# Minibinder variants against a flavin reductase-like domain protein

A phenylalanine in a surface loop stands out among the mostly polar residues of this site on the target, a flavin reductase-like domain-containing protein. The site also takes in acidic loops, short stretches of strand and a helical arginine.

Target sequence: MNLLTPIDGETDLRRVFSRFPTGVTALCAMDQDAPVGMTASAFVAISITPPLVSVCIKHGSATWRQLRSFGRIGISFLGASHAATARQLAQKGGDRFQGLGYETTPDGAVFLTDAGAWLDCSVEQEIAAGDHDIILFRLHRATTAEEIMPLVFHSSVFHTLTPIG

Starting design, a 78-residue helical minibinder: GLEKALKKMKKAQEKAFKKIKAYFKKRGKPFDEEEFNNRYFYNEARRLVFKNEEKFKSKEEMEKTIQEIKQKGLKLLQ

The predicted pose of the binder on its target:
Amino acid sequence: MNLLTPIDGETDLRRVFSRFPTGVTALCAMDQDAPVGMTASAFVAISITPPLVSVCIKHGSATWRQLRSFGRIGISFLGASHAATARQLAQKGGDRFQGLGYETTPDGAVFLTDAGAWLDCSVEQEIAAGDHDIILFRLHRATTAEEIMPLVFHSSVFHTLTPIG
Amino acid sequence: GLEKALKKMKKAQEKAFKKIKAYFKKRGKPFDEEEFNNRYFYNEARRLVFKNEEKFKSKEEMEKTIQEIKQKGLKLLQ
Repeated sequence: MNLLTPIDGETDLRRVFSRFPTGVTALCAMDQDAPVGMTASAFVAISITPPLVSVCIKHGSATWRQLRSFGRIGISFLGASHAATARQLAQKGGDRFQGLGYETTPDGAVFLTDAGAWLDCSVEQEIAAGDHDIILFRLHRATTAEEIMPLVFHSSVFHTLTPIG
Repeated sequence: GLEKALKKMKKAQEKAFKKIKAYFKKRGKPFDEEEFNNRYFYNEARRLVFKNEEKFKSKEEMEKTIQEIKQKGLKLLQ
């Protein structure tokens, strides 16, 4: 084990955090007749009863400011085929949804096709935590596509999984 | 004011309604018009209230105002 060093202004915390592999989610909703969305990797399942999940979102996100006002937000667990999609949803300017497959509900949630799971959510609470907010979502409906391999983010690179054994 | 915003919501509702109805028709899925209109005006009311979030004393006051604006919007369709 290498030497532990104190956290200070020179510490590259993003590099440290990148050692922890995550899934990748997309948070999407319909703004009148056009979809809006963003990606997030800081997803955590929180509770079964009541059904709650969380996503950490950096302060100042313009897309979150737009999304947070909607009654329903679709969370898609991105699949292995979504690496380019994840980059496109993170881009500034342009039509983030150009060429993307998605479905919408009458409630206005938006779900990306070919994802491993889809969660139809509403914002339960927004909790300040340093330079981010922890957004607690209540799940109303969900389904899975178990044949879809996940998109994994680790060491600032997208991967998928290979089973051990 | 609110009356001007409600008129804008109604104008935009017709466009969004036609587009989303066509979306469900293309997929051979039933389209619940009442559910769409309730959610449309709920979302538009939320947009207005959240724009002025700092002017409200509580989440309960915000939700009450959202429901009032939603109902006023729905009445414009009658």

All structures and mutation effects here come from computational prediction, not measurement.

The binder's first helix lies against target Q32, D33 and the stretch from E103 to P106. Its second runs from target P106 and D107, past D31 and the phenylalanine, F70, to R68. Each trial mutates the template, meaning the best design so far, and is compared with it.

## Trial 1: N43V+R46H

N43V+R46H comes out far behind in the prediction. In the template's second helix, N43 rests on target F70 and hydrogen-bonds to the G71 backbone, while R46 bonds to the backbone of target S69. The variant cannot be placed reliably. Valine has no side-chain hydrogen bond to offer and histidine has less reach than arginine, so either could be responsible.

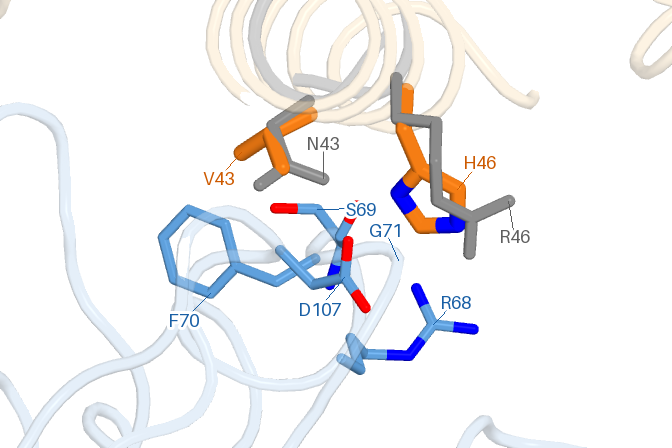
N43V+R46H laid onto the template's pose, with old side chains gray, new ones orange and target residues, including S69, F70 and G71, blue. Throughout, dashed lines are the polar contacts of just the one model drawn; a bond that most other predictions lack is treated as absent in the text.

## Trial 2: E35I+R39L

The predicted effect of E35I+R39L is negative. Early in the binder's second helix, E35 lies against target P106 and R39 against target D107. Two hydrophobic replacements may suit this partly charged loop poorly, but the variant's binding geometry is too uncertain to tell.

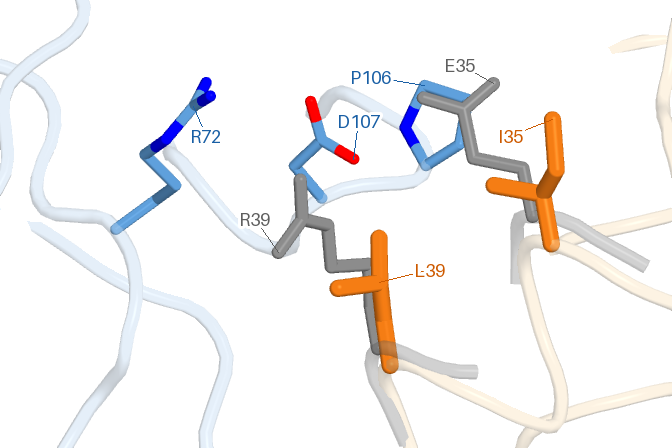
E35I+R39L beside target R72, P106 and D107.

## Trial 3: R47K

R47K is expected to make a much stronger binder and becomes the template. The second-helix arginine forms a salt bridge with target D31; lysine keeps that bridge and also lies against target F70. Its slimmer end plausibly lets it pair with the acid while its methylene chain meets the ring.

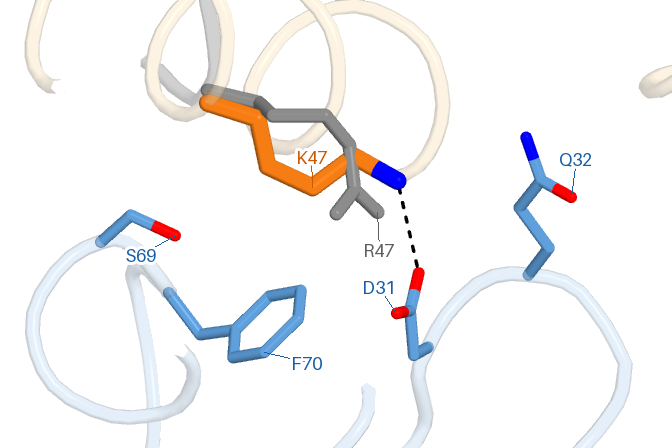
R47K among target D31, Q32, S69 and F70.

## Trial 4: E35D

E35D is expected to hurt badly. Binder E35 touches target P106 despite the like charge of nearby D107, and with aspartate no dependable complex emerges. Since the charge is unchanged, length probably matters: a shorter side chain may lose the proline contact while still being repelled.

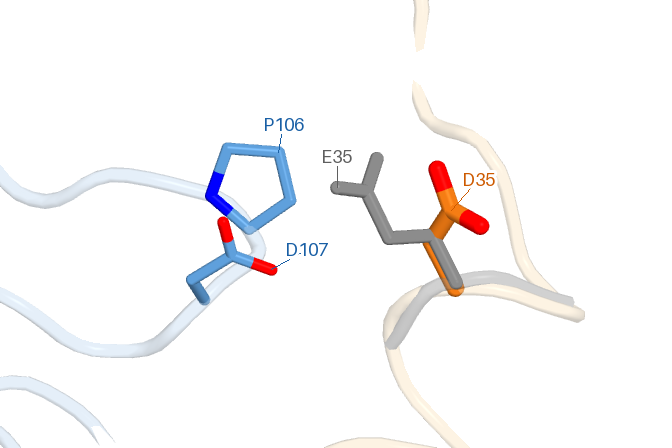
E35D next to target P106 and D107.

## Trial 5: Y23F

Y23F comes out level in the prediction and is not carried forward. On the first helix, Y23 touches target T104 and hydrogen-bonds to its backbone and to E103. Phenylalanine gives up those bonds and lies along target Y102, E103 and T104, while binder R27 gains a bond to the Y102 backbone and contact with E103. The gains appear to offset the losses.

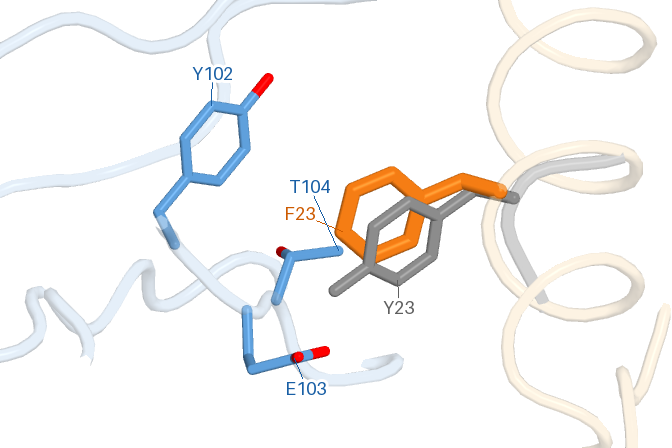
Y23F alongside target Y102, E103 and T104.

## Trial 6: K15H+F24V

With K15H+F24V, the design is expected to be a much weaker binder. In the template's first helix, K15 forms a salt bridge with target D33, and F24 covers target T104, T105 and P106. The variant has no trustworthy placement. A mostly neutral histidine could weaken the bridge and a small valine could uncover the patch, but their shares are unknown.

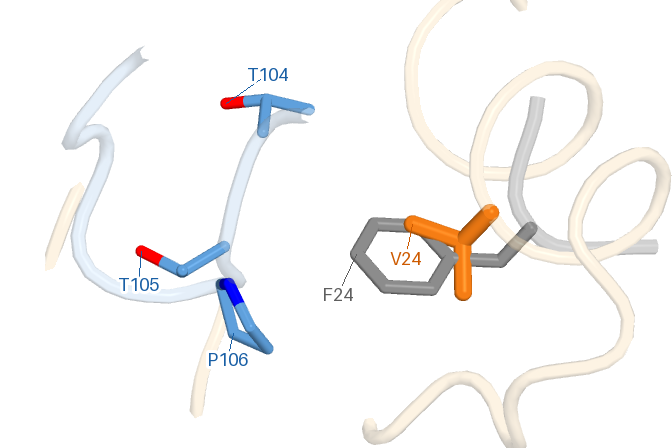
F24V laid onto the template's pose near target T104, T105 and P106.

## Trial 7: Y23N+E44Q

Y23N+E44Q has a strongly negative predicted effect. Binder Y23 bonds to target E103 and T104, while second-helix E44 touches and hydrogen-bonds to target Q32, close to D31. Glutamine should ease repulsion from D31, yet the modelled complex becomes uncertain. The lost ring, the lost charge or both may be the cause.

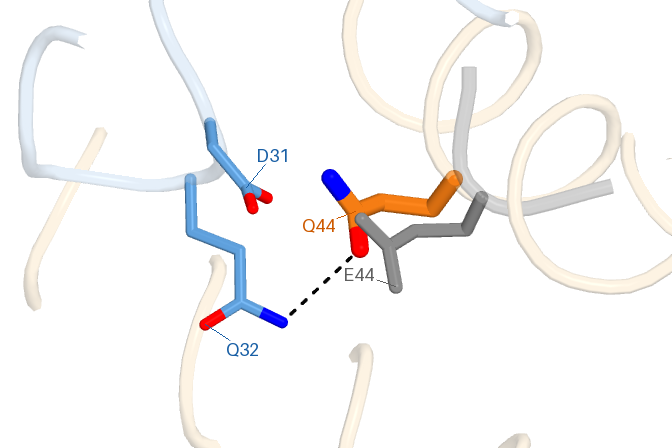
E44Q with target D31 and Q32.

## Trial 8: F50G

F50G falls far behind in the prediction. The ring, late in the second helix, lies over target R68 and S69, whereas glycine makes no lasting contact. Binder E53 loses its salt bridge to target R68, and binder Y23 its bond to target E103. New contacts, from binder E35 to target D107 and binder R46 to the R68 backbone, apparently cannot compensate. Glycine may also loosen the helix.

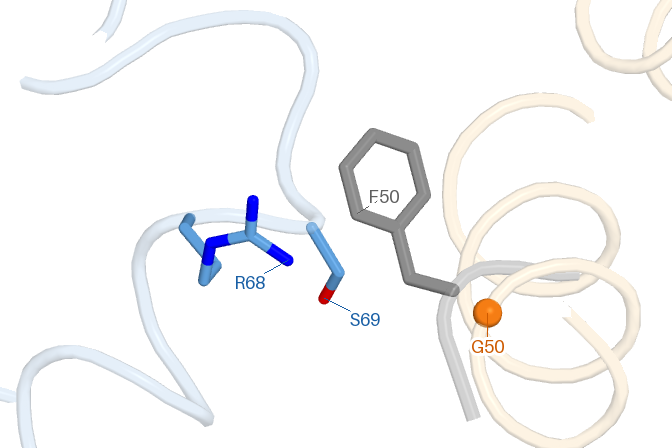
F50G beside target R68 and S69.

## Trial 9: Y40F

Y40F is expected to help, and it joins R47K in the template. Either ring at this second-helix position rests on target Q32, and the only other change is that binder Y23 loses its hydrogen bond to target E103. The contacts do not explain the gain.

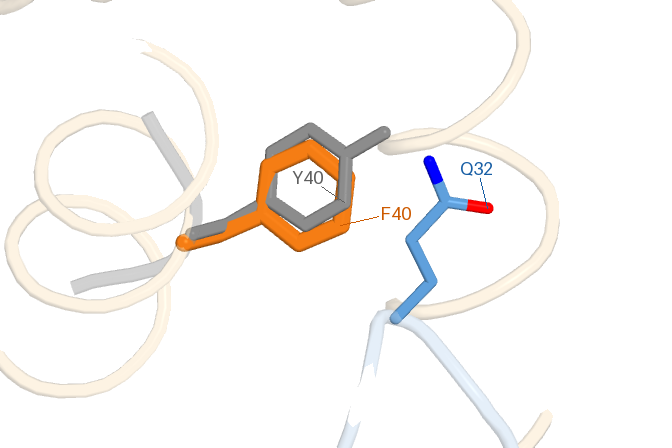
Y40F next to target Q32.

## Trial 10: K15N+E53I

The prediction puts K15N+E53I far behind. Binder K15 and E53 form salt bridges with target D33 and R68, respectively; N15 makes no persistent contact and I53 only grazes R68. Binder A16 and K19 also lose contacts with target D33, and E44 its packing against target Q32, although binder R46 gains a bond to the R68 backbone. Charge pairing probably matters, but neither bridge is tested alone.

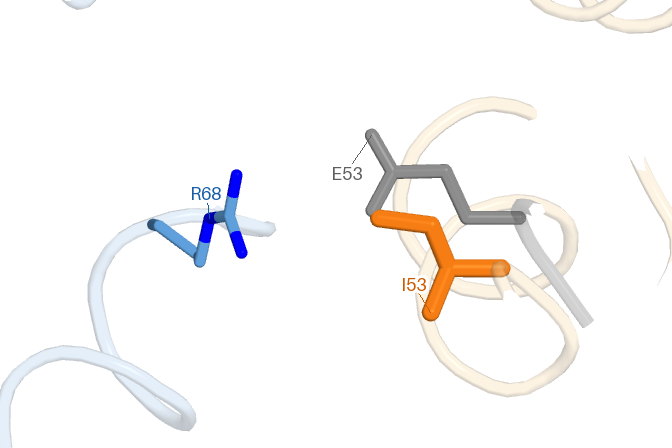
E53I near target R68.

## Trial 11: K47Y

K47Y is expected to weaken binding greatly. Binder K47 pairs with target D31 and touches F70, while the tyrosine variant finds no reliable position on the target. Taken with the arginine result, this suggests that the spot favors a positive charge on a slender side chain.

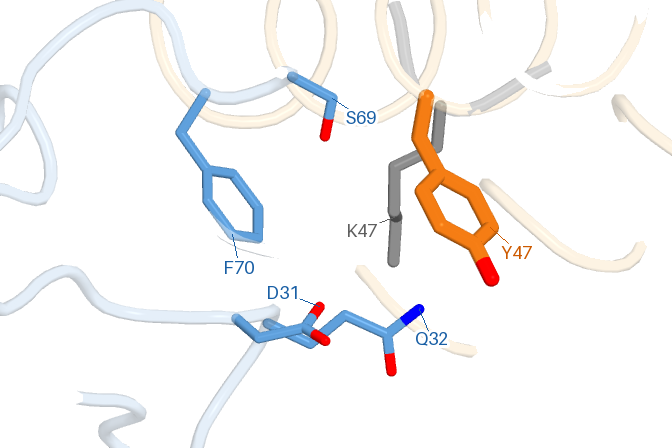
K47Y laid onto the template's pose among target D31, Q32, S69 and F70.

## Trial 12: E35F+R46V

For E35F+R46V, the predicted effect is large and negative. The template has E35 against target P106 and R46 bonded to the backbone of target S69; the variant's contacts are unresolved. Valine cannot make that bond, and phenylalanine may fit poorly beside the proline. Both positions also feature in earlier setbacks, so either may contribute.

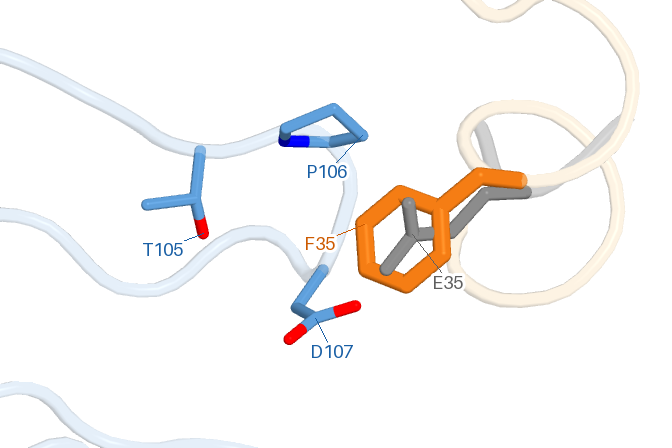
E35F laid onto the template's pose by target T105, P106 and D107.

## Trial 13: F50V

F50V is expected to hurt. Where the binder's phenylalanine covers target R68 and S69, valine only brushes them. As with glycine, the likely problem is a side chain too small to span the gap to the target helix.

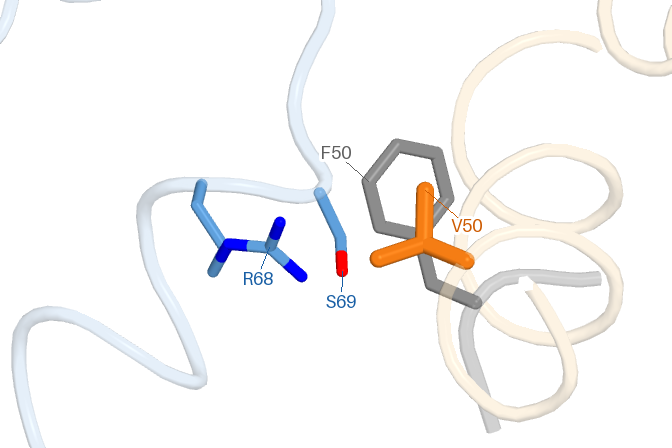
F50V with target R68 and S69.

## Trial 14: N43E+E44M

N43E+E44M lands far behind the template in the prediction. It replaces the binder side chains that hydrogen-bond to the target's G71 backbone and to Q32, and no convincing binding arrangement results. Glutamate cannot donate a hydrogen bond as asparagine does, and methionine is a poor polar partner, so either loss could matter.

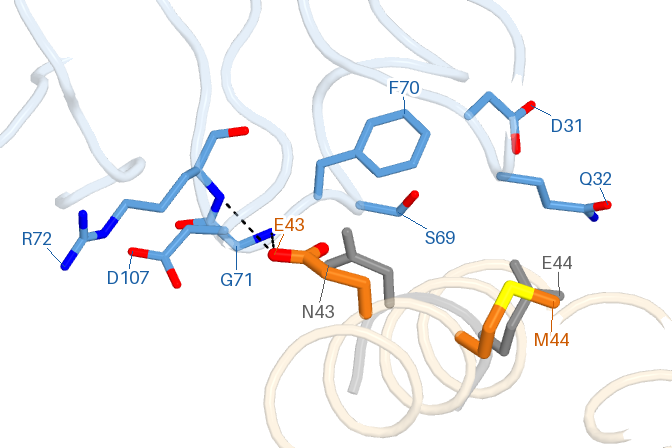
N43E+E44M amid target residues including D31, Q32, F70 and G71.

## Trial 15: Y23H+R39A

Y23H+R39A comes out far ahead in the prediction, and both mutations enter the template. Binder Y23 touches target T104 and bonds to its backbone; histidine lies against target Y102 instead. Binder R39 bonds to the target's P106 backbone and touches D107 and G108; alanine keeps only the D107 contact.

Elsewhere, binder I20 meets target M30, and binder R27 forms a salt bridge with target E103. Smaller side chains may let the first helix settle better against the target's strands, though neither mutation can be credited alone.

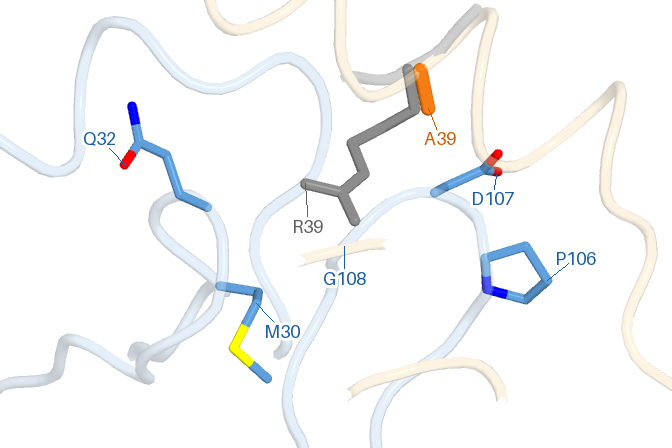
R39A with target M30, Q32, P106, D107 and G108.

## Trial 16: F36N

F36N is expected to give a weaker binder. The second-helix phenylalanine hardly reaches target P106, and asparagine actually makes fuller contact. However, binder A12 loses target Q32, and the salt bridge to target D33 passes from binder K15 to K19. Binder R27 and R46 gain packing against target E103 and F70, respectively. These mixed changes offer no clear explanation; perhaps the ring supports the binder's own fold.

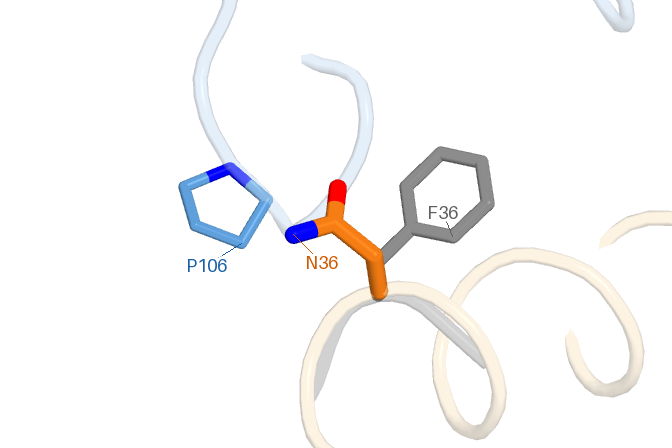
F36N beside target P106.

## Trial 17: D32S

The predicted effect of D32S is neutral, so the template stands. Binder D32, in the loop before the second helix, only skims target P106, and serine has no consistent partner. Binder E35 is no longer close to the like charge of target D107, while binder K47 loses contact with target F70, changes that may cancel.

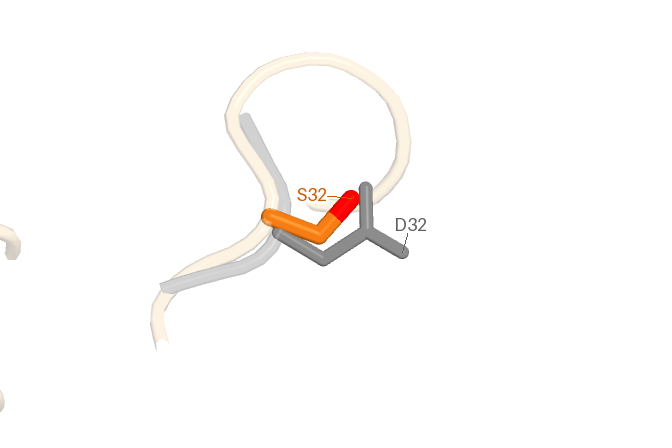
D32S on the binder, with no target residue close enough to be drawn.

## Trial 18: A39G

A39G is expected neither to help nor to hurt, and alanine stays. The binder's contact with target D107 fades here, while binder R27 gains packing against target E103 and binder R46 against target F70. The alanine methyl group therefore seems to contribute little.

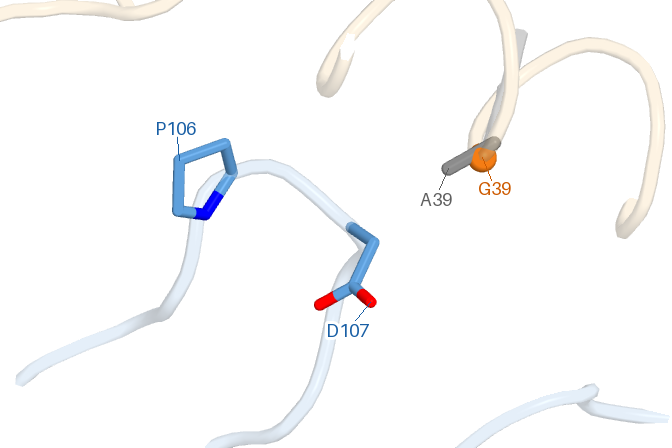
A39G near target P106 and D107.

## The best design: Y23H+R39A+Y40F+R47K

The best of the series combines the mutations from trials 3, 9 and 15. It comes out far ahead of the starting design in the prediction, with a confidently modelled interface.

Final sequence: GLEKALKKMKKAQEKAFKKIKAHFKKRGKPFDEEEFNNAFFYNEARKLVFKNEEKFKSKEEMEKTIQEIKQKGLKLLQ

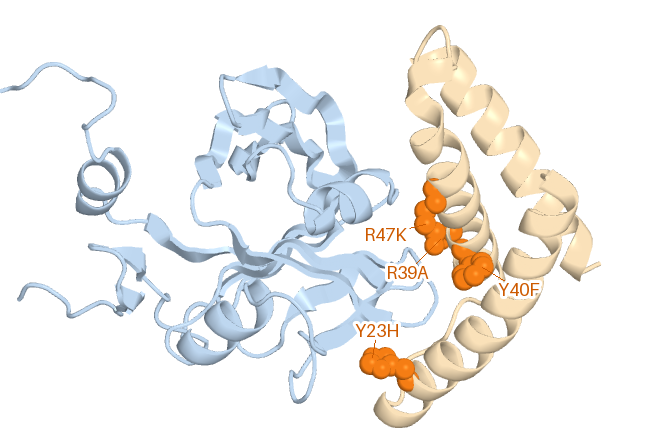
The whole final complex, with the target pale blue, the binder pale orange and the side chains of Y23H+R39A+Y40F+R47K as orange spheres.

## What this target wants from a binder

The clearest preferences, drawn from single mutations, lie on the binder's second helix. The predictions favor lysine at 47, reaching target D31 and F70; phenylalanine at 50, over target R68 and S69; and glutamate at 35, against target P106. They also prefer phenylalanine to tyrosine at 40 and to asparagine at 36.

Paired mutations give less certain guidance. They favor histidine at binder position 23 together with alanine at 39, where glycine does about as well. They also support keeping binder F24 over target T104 to P106, the hydrogen bonds from binder N43, E44 and R46 to target G71, Q32 and S69, and the salt bridges from binder K15 and E53 to target D33 and R68.

The predictions argue against shrinking binder F50, shortening E35, placing tyrosine at 47 or trading the second helix's polar contacts for bulky hydrophobic ones. Binder E35 and E44 both sit near target acids and may look like easy repairs, yet every variant that changes either comes out behind.